# Side-chain replacements in a nanobody against an archaeal LmbE family protein

The target is an archaeal LmbE family protein, or possibly one domain of it. The site combines exposed strand backbone, neighbouring loops and helices carrying both hydrophobic and charged side chains.

Target sequence: MNYLFISAHTDDAEFGAGATISRLVEEGNTINVIAFSYCGNKELKDEMRMSCNKLGVNGVILAMNNKVRLFSEVRQGILEVMIGIKKDIDIDTVFTFSKHDIHQDHKVIYEETLRAFKHKTIYGYSFPQNCFSFSSDSFFKVEKKHLDNKIKALQQYKSQRYRLYMSPEFIKSNAIYRGLQAGCKYAECFEVIRQII

Starting nanobody (VHH), 123 residues: QVQLQESGGGLVQAGGSLRLSCAASGQTFLIVTVGWFRQAPGKEREFVALINFVEGTTYYADSVQGRFTISRDNAETTVYLQMNSLKPEDTAVYYCAADSAAVDDDESDYDYWGQGTQVTVSS

Computed backbone of the complex, before any changes:
Amino acid sequence: MNYLFISAHTDDAEFGAGATISRLVEEGNTINVIAFSYCGNKELKDEMRMSCNKLGVNGVILAMNNKVRLFSEVRQGILEVMIGIKKDIDIDTVFTFSKHDIHQDHKVIYEETLRAFKHKTIYGYSFPQNCFSFSSDSFFKVEKKHLDNKIKALQQYKSQRYRLYMSPEFIKSNAIYRGLQAGCKYAECFEVIRQII
Amino acid sequence: QVQLQESGGGLVQAGGSLRLSCAASGQTFLIVTVGWFRQAPGKEREFVALINFVEGTTYYADSVQGRFTISRDNAETTVYLQMNSLKPEDTAVYYCAADSAAVDDDESDYDYWGQGTQVTVSS
């Protein structure tokens, strides 16, 4: 199956779904990741490519390098990139931001994802720092090896290691918490925005 | 991945015009930036022009500003370099390059390269 994981800035997809990505790659799926901005930071661009490579991601797109402060200023360009990907790949499932994510750029990506990927399954990331409300609808069970791969991938972001969400301790604790909810040792949790079966 | 093929090179007299084409195939959704570079005999390869598909921005080397125009076909992943008011010093092998990130004029940032097309400008 073909999966698209969407980041607004670098690291969003790996943080939201890194263990799920590792599991899906192991199962023989094709994974592509897009980030809409790396904020003109060449270090972050290179770190994201290394991170996604550690997870076995097929294609990594970094659509903007400039200092566009609000994605709402470039909404049409964002939509056109998403439509272009949909034309080139028969995407089965898209991962994007939660309906409840409070970040302005994440809201734009959420809305354009809905417009671009009509009739596709869409999940939303659980970002505790942004989602003070969140529907814990779908759980992807993962193994320790998938979680270890997520940790290794996030560690490629040397410039971001000071952030709490990059710590192996947080990543493991969050996966154990979601595992308890799912009746397993480790899981990642997603909001179901749309599901087509 | 992505494969690039240049075309449109040839011999032209000074003051003339040529249009180079860069056709992409393979996983073309990966293409965000396309750049043109050139290498004259005995010289280092130098940046000519680039276009970013998402931001819509273009950028040109000082030596070609106002004479060359980079553009893309909206229906396909073909990029053109329109070269006007050609000078003998524009004689070079012209290379098309592409990347999946929004990159600048540094050739080391481009992952995909064509084989080149010869442009010769006679006096």

Numbering is sequential along each chain, without an antibody scheme. All structures and binding effects here are computed, and none is measured. Each candidate is built from and compared with the incumbent, the best design so far. Replacements are always in the binder.

Initially, the binder's CDR1 lies against target Ile61, CDR2 sits near target Ala63 and Val81, and CDR3 pairs backbone to backbone with target Leu62.

## 1. Asn52→His

Asn52→His in CDR2 scores above the starting design and becomes the incumbent. Asparagine grazes target Ala63, whereas histidine brushes target Asn65, and binder Glu55 stops packing against target Asn66. These marginal changes do not explain the gain.

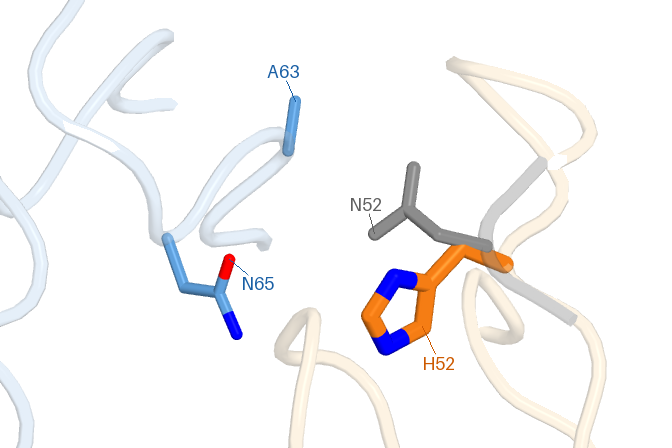
Asn52→His near target Ala63 and Asn65, with the old side chain gray, the new one orange and target residues blue. Here and below, any dashes link polar atoms that lie close in one sampled model; only those that persist from model to model count as bonds in the text.

## 2. Ala101→Pro

With Ala101→Pro in CDR3, predicted affinity falls sharply. Alanine rests against target Lys45 and Leu62, but the proline candidate has no reliable docked position. Its ring may crowd this spot or distort the backbone pairing on either side.

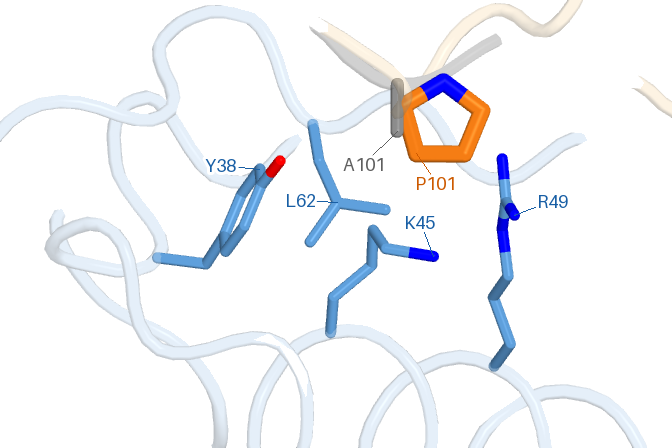
Ala101→Pro laid onto the earlier pose, beside target Tyr38, Lys45, Arg49 and Leu62.

## 3. Leu30→Thr

Leu30→Thr in CDR1 scores far below the incumbent. Leucine covers target Gly59 and Ile61; with threonine, the complex cannot be modelled confidently. A shorter, more polar side chain probably covers this strand surface poorly.

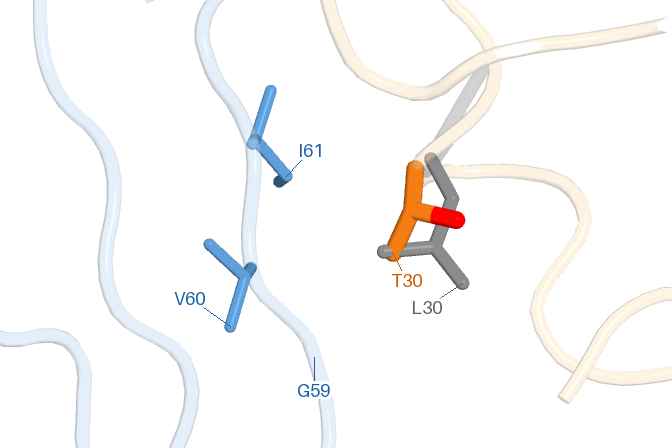
Leu30→Thr beside target Gly59, Val60 and Ile61.

## 4. Ser100→Pro and Ala101→Ser

Predicted affinity decreases greatly when Ser100→Pro accompanies Ala101→Ser. The original Ser100 hydrogen-bonds to target Arg49 and the Val60 backbone, and its own backbone pairs with target Leu62. No dependable pose remains. Proline lacks both a hydroxyl and an amide hydrogen, but the polar replacement of Ala101 could also contribute.

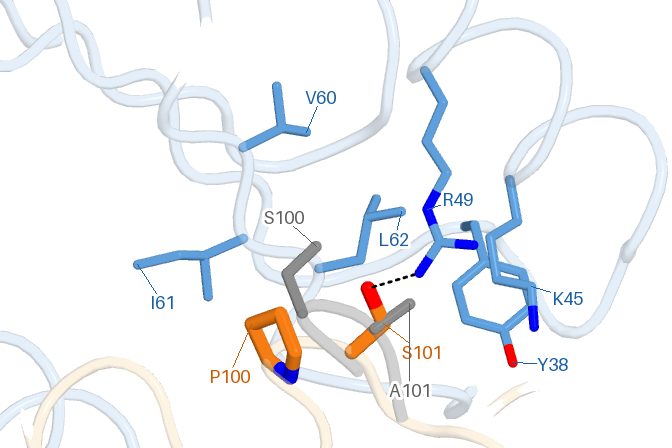
Ser100→Pro and Ala101→Ser near target Lys45, Arg49, Val60 and Leu62.

## 5. Ser100→Lys

Ser100→Lys also scores far below the incumbent. Serine's hydrogen-bond network gives way to an uncertain placement of the binder. Lysine is probably too long to reproduce the hydroxyl's bonds, and it brings positive charge toward target Arg49.

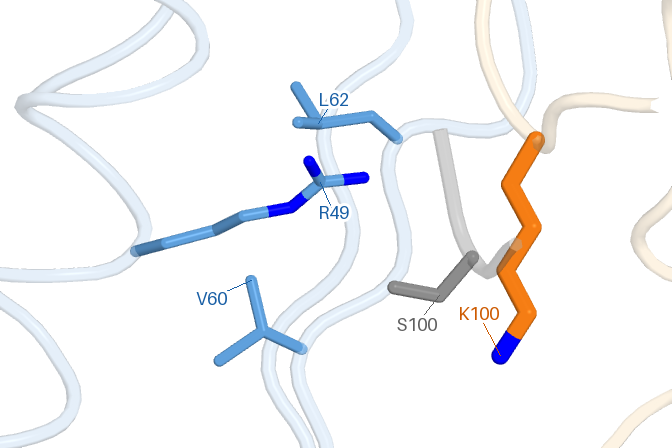
Ser100→Lys beside target Arg49, Val60 and Leu62.

## 6. Asp104→Gly and Asp106→Gln

Combining Asp104→Gly and Asp106→Gln in CDR3 makes predicted affinity fall steeply. Asp104's hydrogen bond to target Asn65 and Asp106's salt bridge to target Lys42 disappear, and neither new residue holds a contact. Binder Ala102 also leaves target Asn65, although binder Asp111 gains a salt bridge to target Arg49. Removing acids beside a basic helix plausibly hurts, but the replacements are not tested separately.

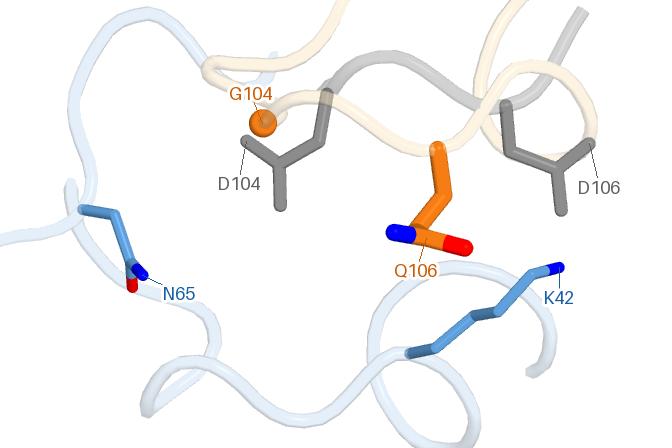
Asp104→Gly and Asp106→Gln with target Lys42 and Asn65.

## 7. Leu30→Lys

Leu30→Lys scores below the incumbent. Leucine's packing becomes a glancing touch on target Asn58, Gly59 and Ile61. Lysine's long aliphatic stem may substitute better than threonine does, yet neither appears to match leucine's nonpolar coverage.

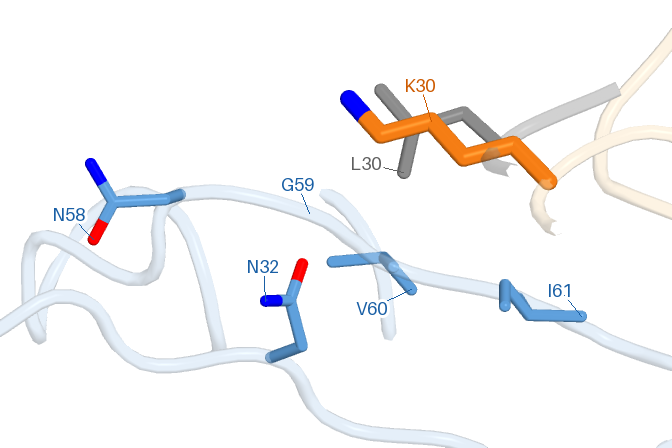
Leu30→Lys near target Asn58, Gly59 and Ile61.

## 8. Val54→Trp and Glu55→Leu

Predicted affinity rises greatly with Val54→Trp and Glu55→Leu in CDR2, making this candidate the incumbent. Valine touches target Ala63, Met64 and Val81. Tryptophan spans target Ile61, Ala63, Val81, Gly84 and Ile85, and hydrogen-bonds to target Asp88. Leucine keeps glutamate's contact with target Met64 and adds Gly77 and Val81.

Together they appear to fill a hydrophobic patch between strand and helix, where glycines leave room for bulk. Elsewhere, binder His52 gains a hydrogen bond to the target Ala63 backbone and binder Asp109 a salt bridge to target Lys45, while binder Leu30 loses target Ile61. This comparison cannot divide the credit between the replacements.

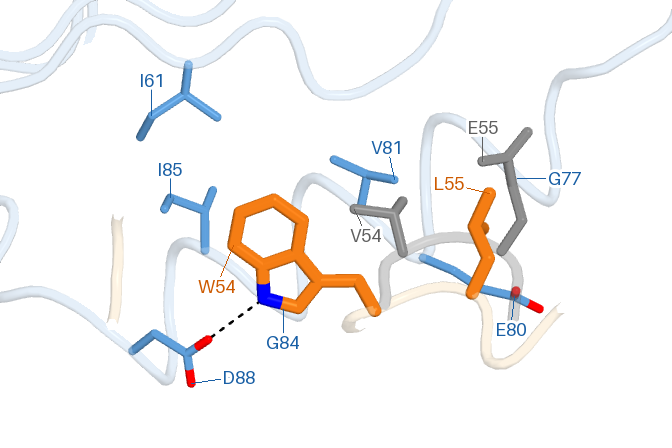
Val54→Trp and Glu55→Leu, with the old binder laid onto the new pose, near target Ile61, Gly77, Val81, Gly84, Ile85 and Asp88.

## 9. Val32→Thr and Ala102→Gly

The candidate carrying Val32→Thr and Ala102→Gly scores far below the incumbent. Val32 packs against target Ala63. Ala102 touches target Met64, and its backbone bonds to target Tyr38 and Leu62. With the replacements, docking is unreliable. Added polarity at 32 or extra flexibility at 102 could be responsible.

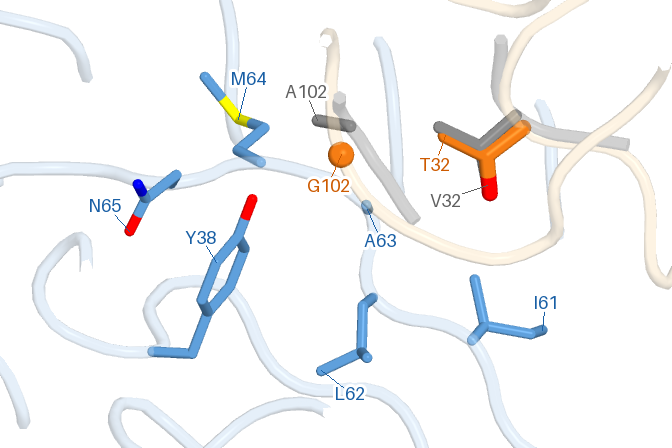
Val32→Thr and Ala102→Gly near target Tyr38, Leu62, Ala63 and Met64.

## 10. Val103→Tyr

Val103→Tyr brings a large decrease in predicted affinity. Valine only skims target Tyr38 and Lys45, and tyrosine makes no lasting contact. Binder Asp104 gains a salt bridge to target Lys45, but binder Asp111 loses its bridge to target Arg49 and binder Phe29 leaves target Gly59. The larger ring may disturb how CDR3 sits.

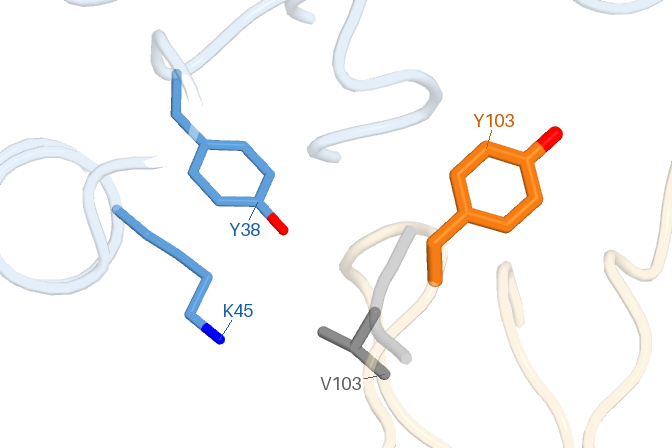
Val103→Tyr beside target Tyr38 and Lys45.

## 11. Leu30→Lys and Ser100→Asp

Together, Leu30→Lys and Ser100→Asp score far below the incumbent. Leucine's contact with target Gly59 and serine's network have no counterpart, since no credible pose emerges. Aspartate could attract target Arg49 but cannot donate a hydrogen bond as serine does. Lys30 is already unfavorable in candidate 7, so aspartate's share is unclear.

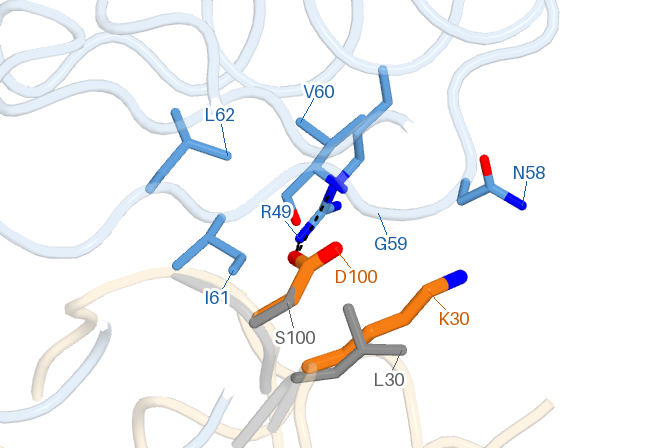
Leu30→Lys and Ser100→Asp near target Arg49, Gly59, Val60 and Leu62.

## 12. Ala101→Asp

Predicted affinity falls a long way with Ala101→Asp. Alanine's fit against target Lys45 and Leu62 gives way to an unresolved binding mode, despite the nearby positive charge. Taken with the proline and serine candidates, this suggests a tight spot suited to a methyl group.

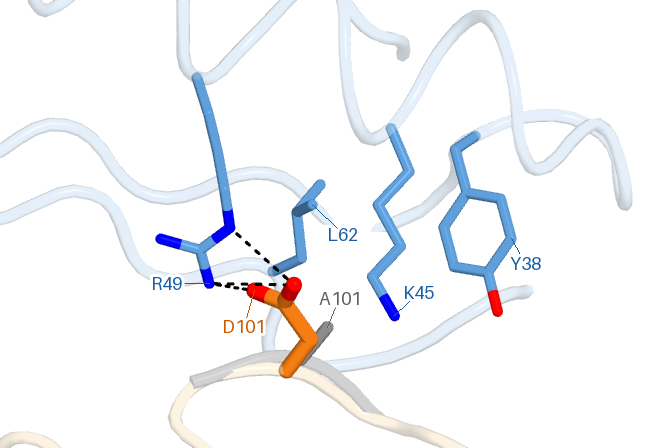
Ala101→Asp beside target Tyr38, Lys45, Arg49 and Leu62.

## 13. Leu55→Trp

Leu55→Trp scores far below the incumbent. Tryptophan retains target Met64 and Val81 but trades Gly77 for Ala63, and binder His52 loses its hydrogen bond to the target Ala63 backbone. The ring probably fits less well than leucine and displaces neighbouring CDR2 residues.

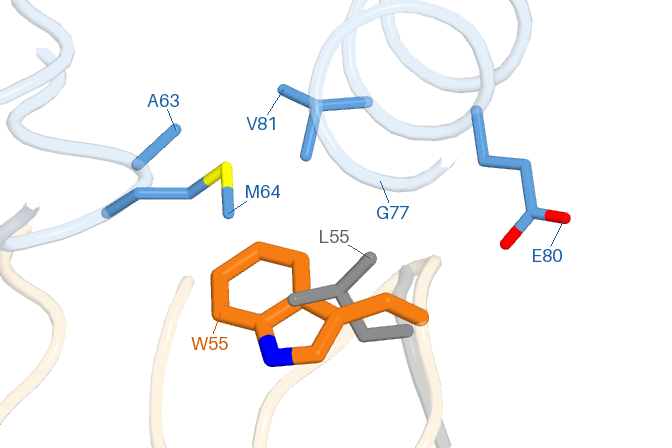
Leu55→Trp near target Ala63, Met64, Gly77 and Val81.

## 14. Phe53→Lys and Glu107→Pro

With Phe53→Lys in CDR2 and Glu107→Pro in CDR3, predicted affinity increases, and this candidate becomes the incumbent. Neither original residue has a persistent target contact. Lysine now forms a salt bridge to target Asp88, while proline stays off the target. The bridge is the visible explanation, though proline might also help by stiffening CDR3.

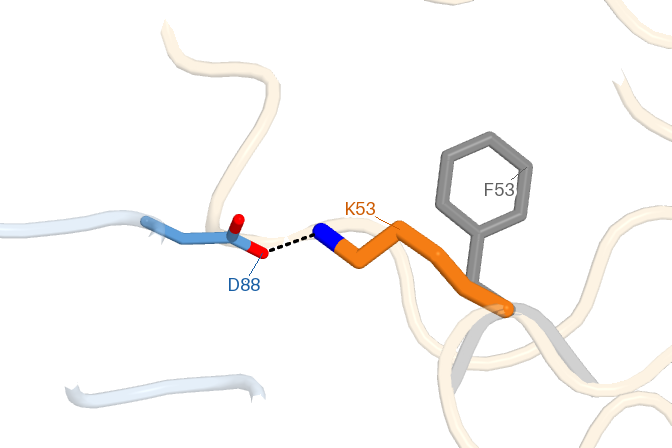
Phe53→Lys beside target Asp88.

## 15. Ser100→Glu

Ser100→Glu scores below the incumbent. Glutamate preserves the backbone pairing with target Leu62 and forms a salt bridge to target Arg49, but loses serine's bond to the target Val60 backbone. Binder Asp109 also swaps its salt bridge with target Lys45 for a backbone hydrogen bond. Every replacement tried at 100 removes the small hydroxyl, which seems more valuable than charge pairing.

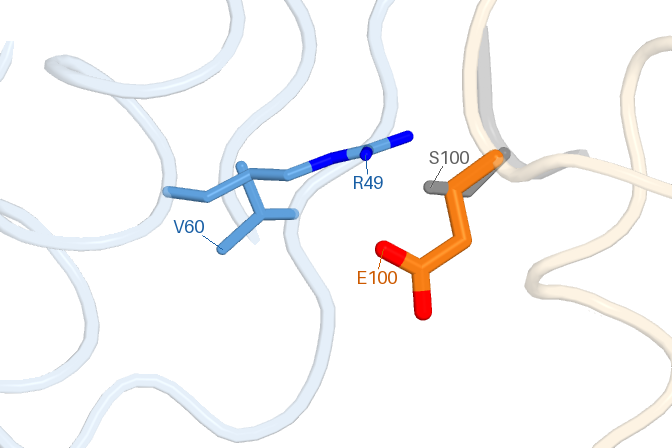
Ser100→Glu with target Arg49 and Val60.

## 16. Leu55→Glu

Restoring the starting residue through Leu55→Glu makes predicted affinity decrease sharply. Glutamate keeps target Met64 and bonds to the target Asn65 backbone, but gives up Gly77 and Val81. Binder His52 loses its hydrogen bond and binder Trp54 leaves target Ile61; new contacts from binder Gln27, Leu30 and Val103 do not compensate. This isolates leucine's contribution: even with Trp54 present, a medium-sized hydrophobic residue is favored here.

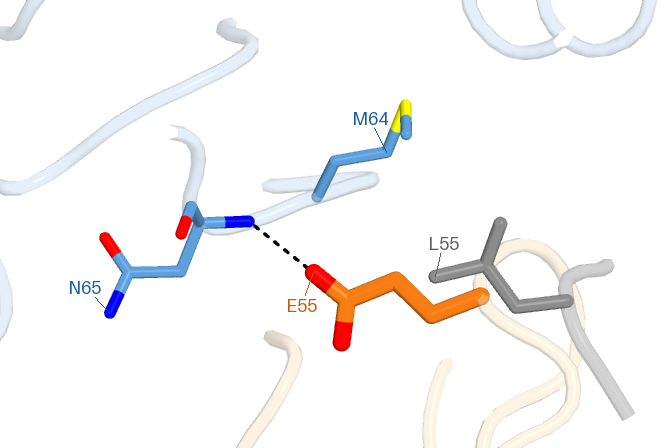
Leu55→Glu, with the old binder laid onto the new pose, beside target Met64 and Asn65.

## 17. His52→Asn and Trp54→Val

The double reversion, His52→Asn and Trp54→Val, scores far below the incumbent. Histidine's bond to the target Ala63 backbone and tryptophan's broad coverage go, and the binder has no trustworthy placement. Leu55 and Lys53 seem insufficient without this pair, although the separate costs are unknown.

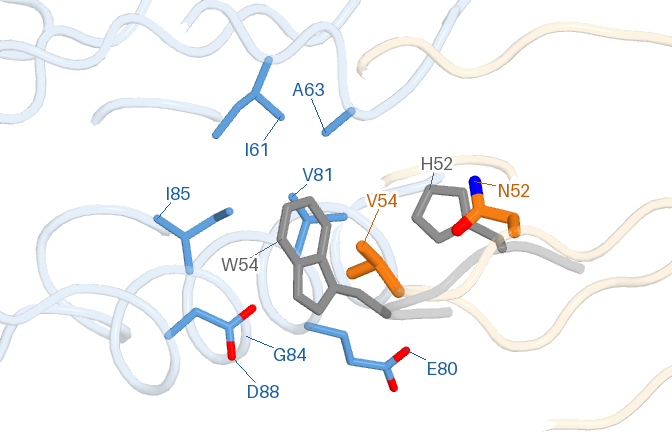
His52→Asn and Trp54→Val near target Ile61, Ala63, Val81, Ile85 and Asp88.

## What this target wants from a binder

Candidate 14 is the best overall, carrying Asn52→His, Phe53→Lys, Val54→Trp, Glu55→Leu and Glu107→Pro. It scores far above the start, and its interface is predicted with confidence.

Final sequence: QVQLQESGGGLVQAGGSLRLSCAASGQTFLIVTVGWFRQAPGKEREFVALIHKWLGTTYYADSVQGRFTISRDNAETTVYLQMNSLKPEDTAVYYCAADSAAVDDDPSDYDYWGQGTQVTVSS

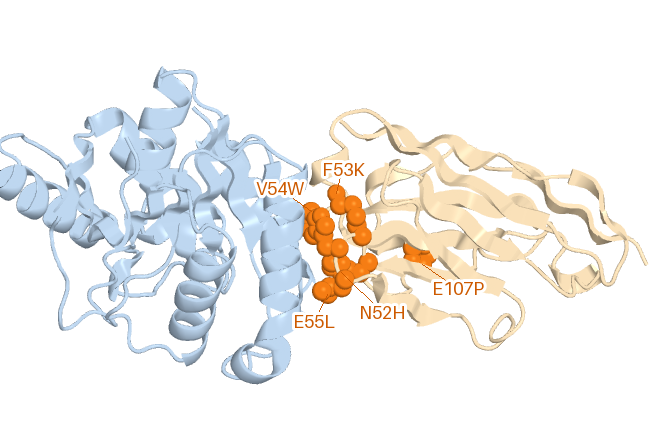
The whole final complex, with the target pale blue, the binder pale orange and side chains that differ from the start as orange spheres.

In CDR2, the predictions favor a large aromatic at 54 and leucine at 55, covering the hydrophobic patch around target Val81. Beside them, His52 bonds to the target Ala63 backbone and Lys53 pairs with target Asp88. In CDR1, they favor keeping nonpolar Phe29, Leu30 and Val32 along the target strand.

In CDR3, they favor small residues at Ser100, Ala101 and Ala102, preserving the backbone pairing with target Leu62 and serine's hydroxyl bonds. Binder Asp99 and Asp111 complement target Arg49, while binder Asp109 engages target Lys42 and Lys45.

The predictions disfavor charge or proline at binder positions 100 and 101, threonine or lysine at 30, tryptophan or glutamate at 55, tyrosine at 103, and removing Asp104 and Asp106 together. Added bulk is favored only where the target appears to have room for it.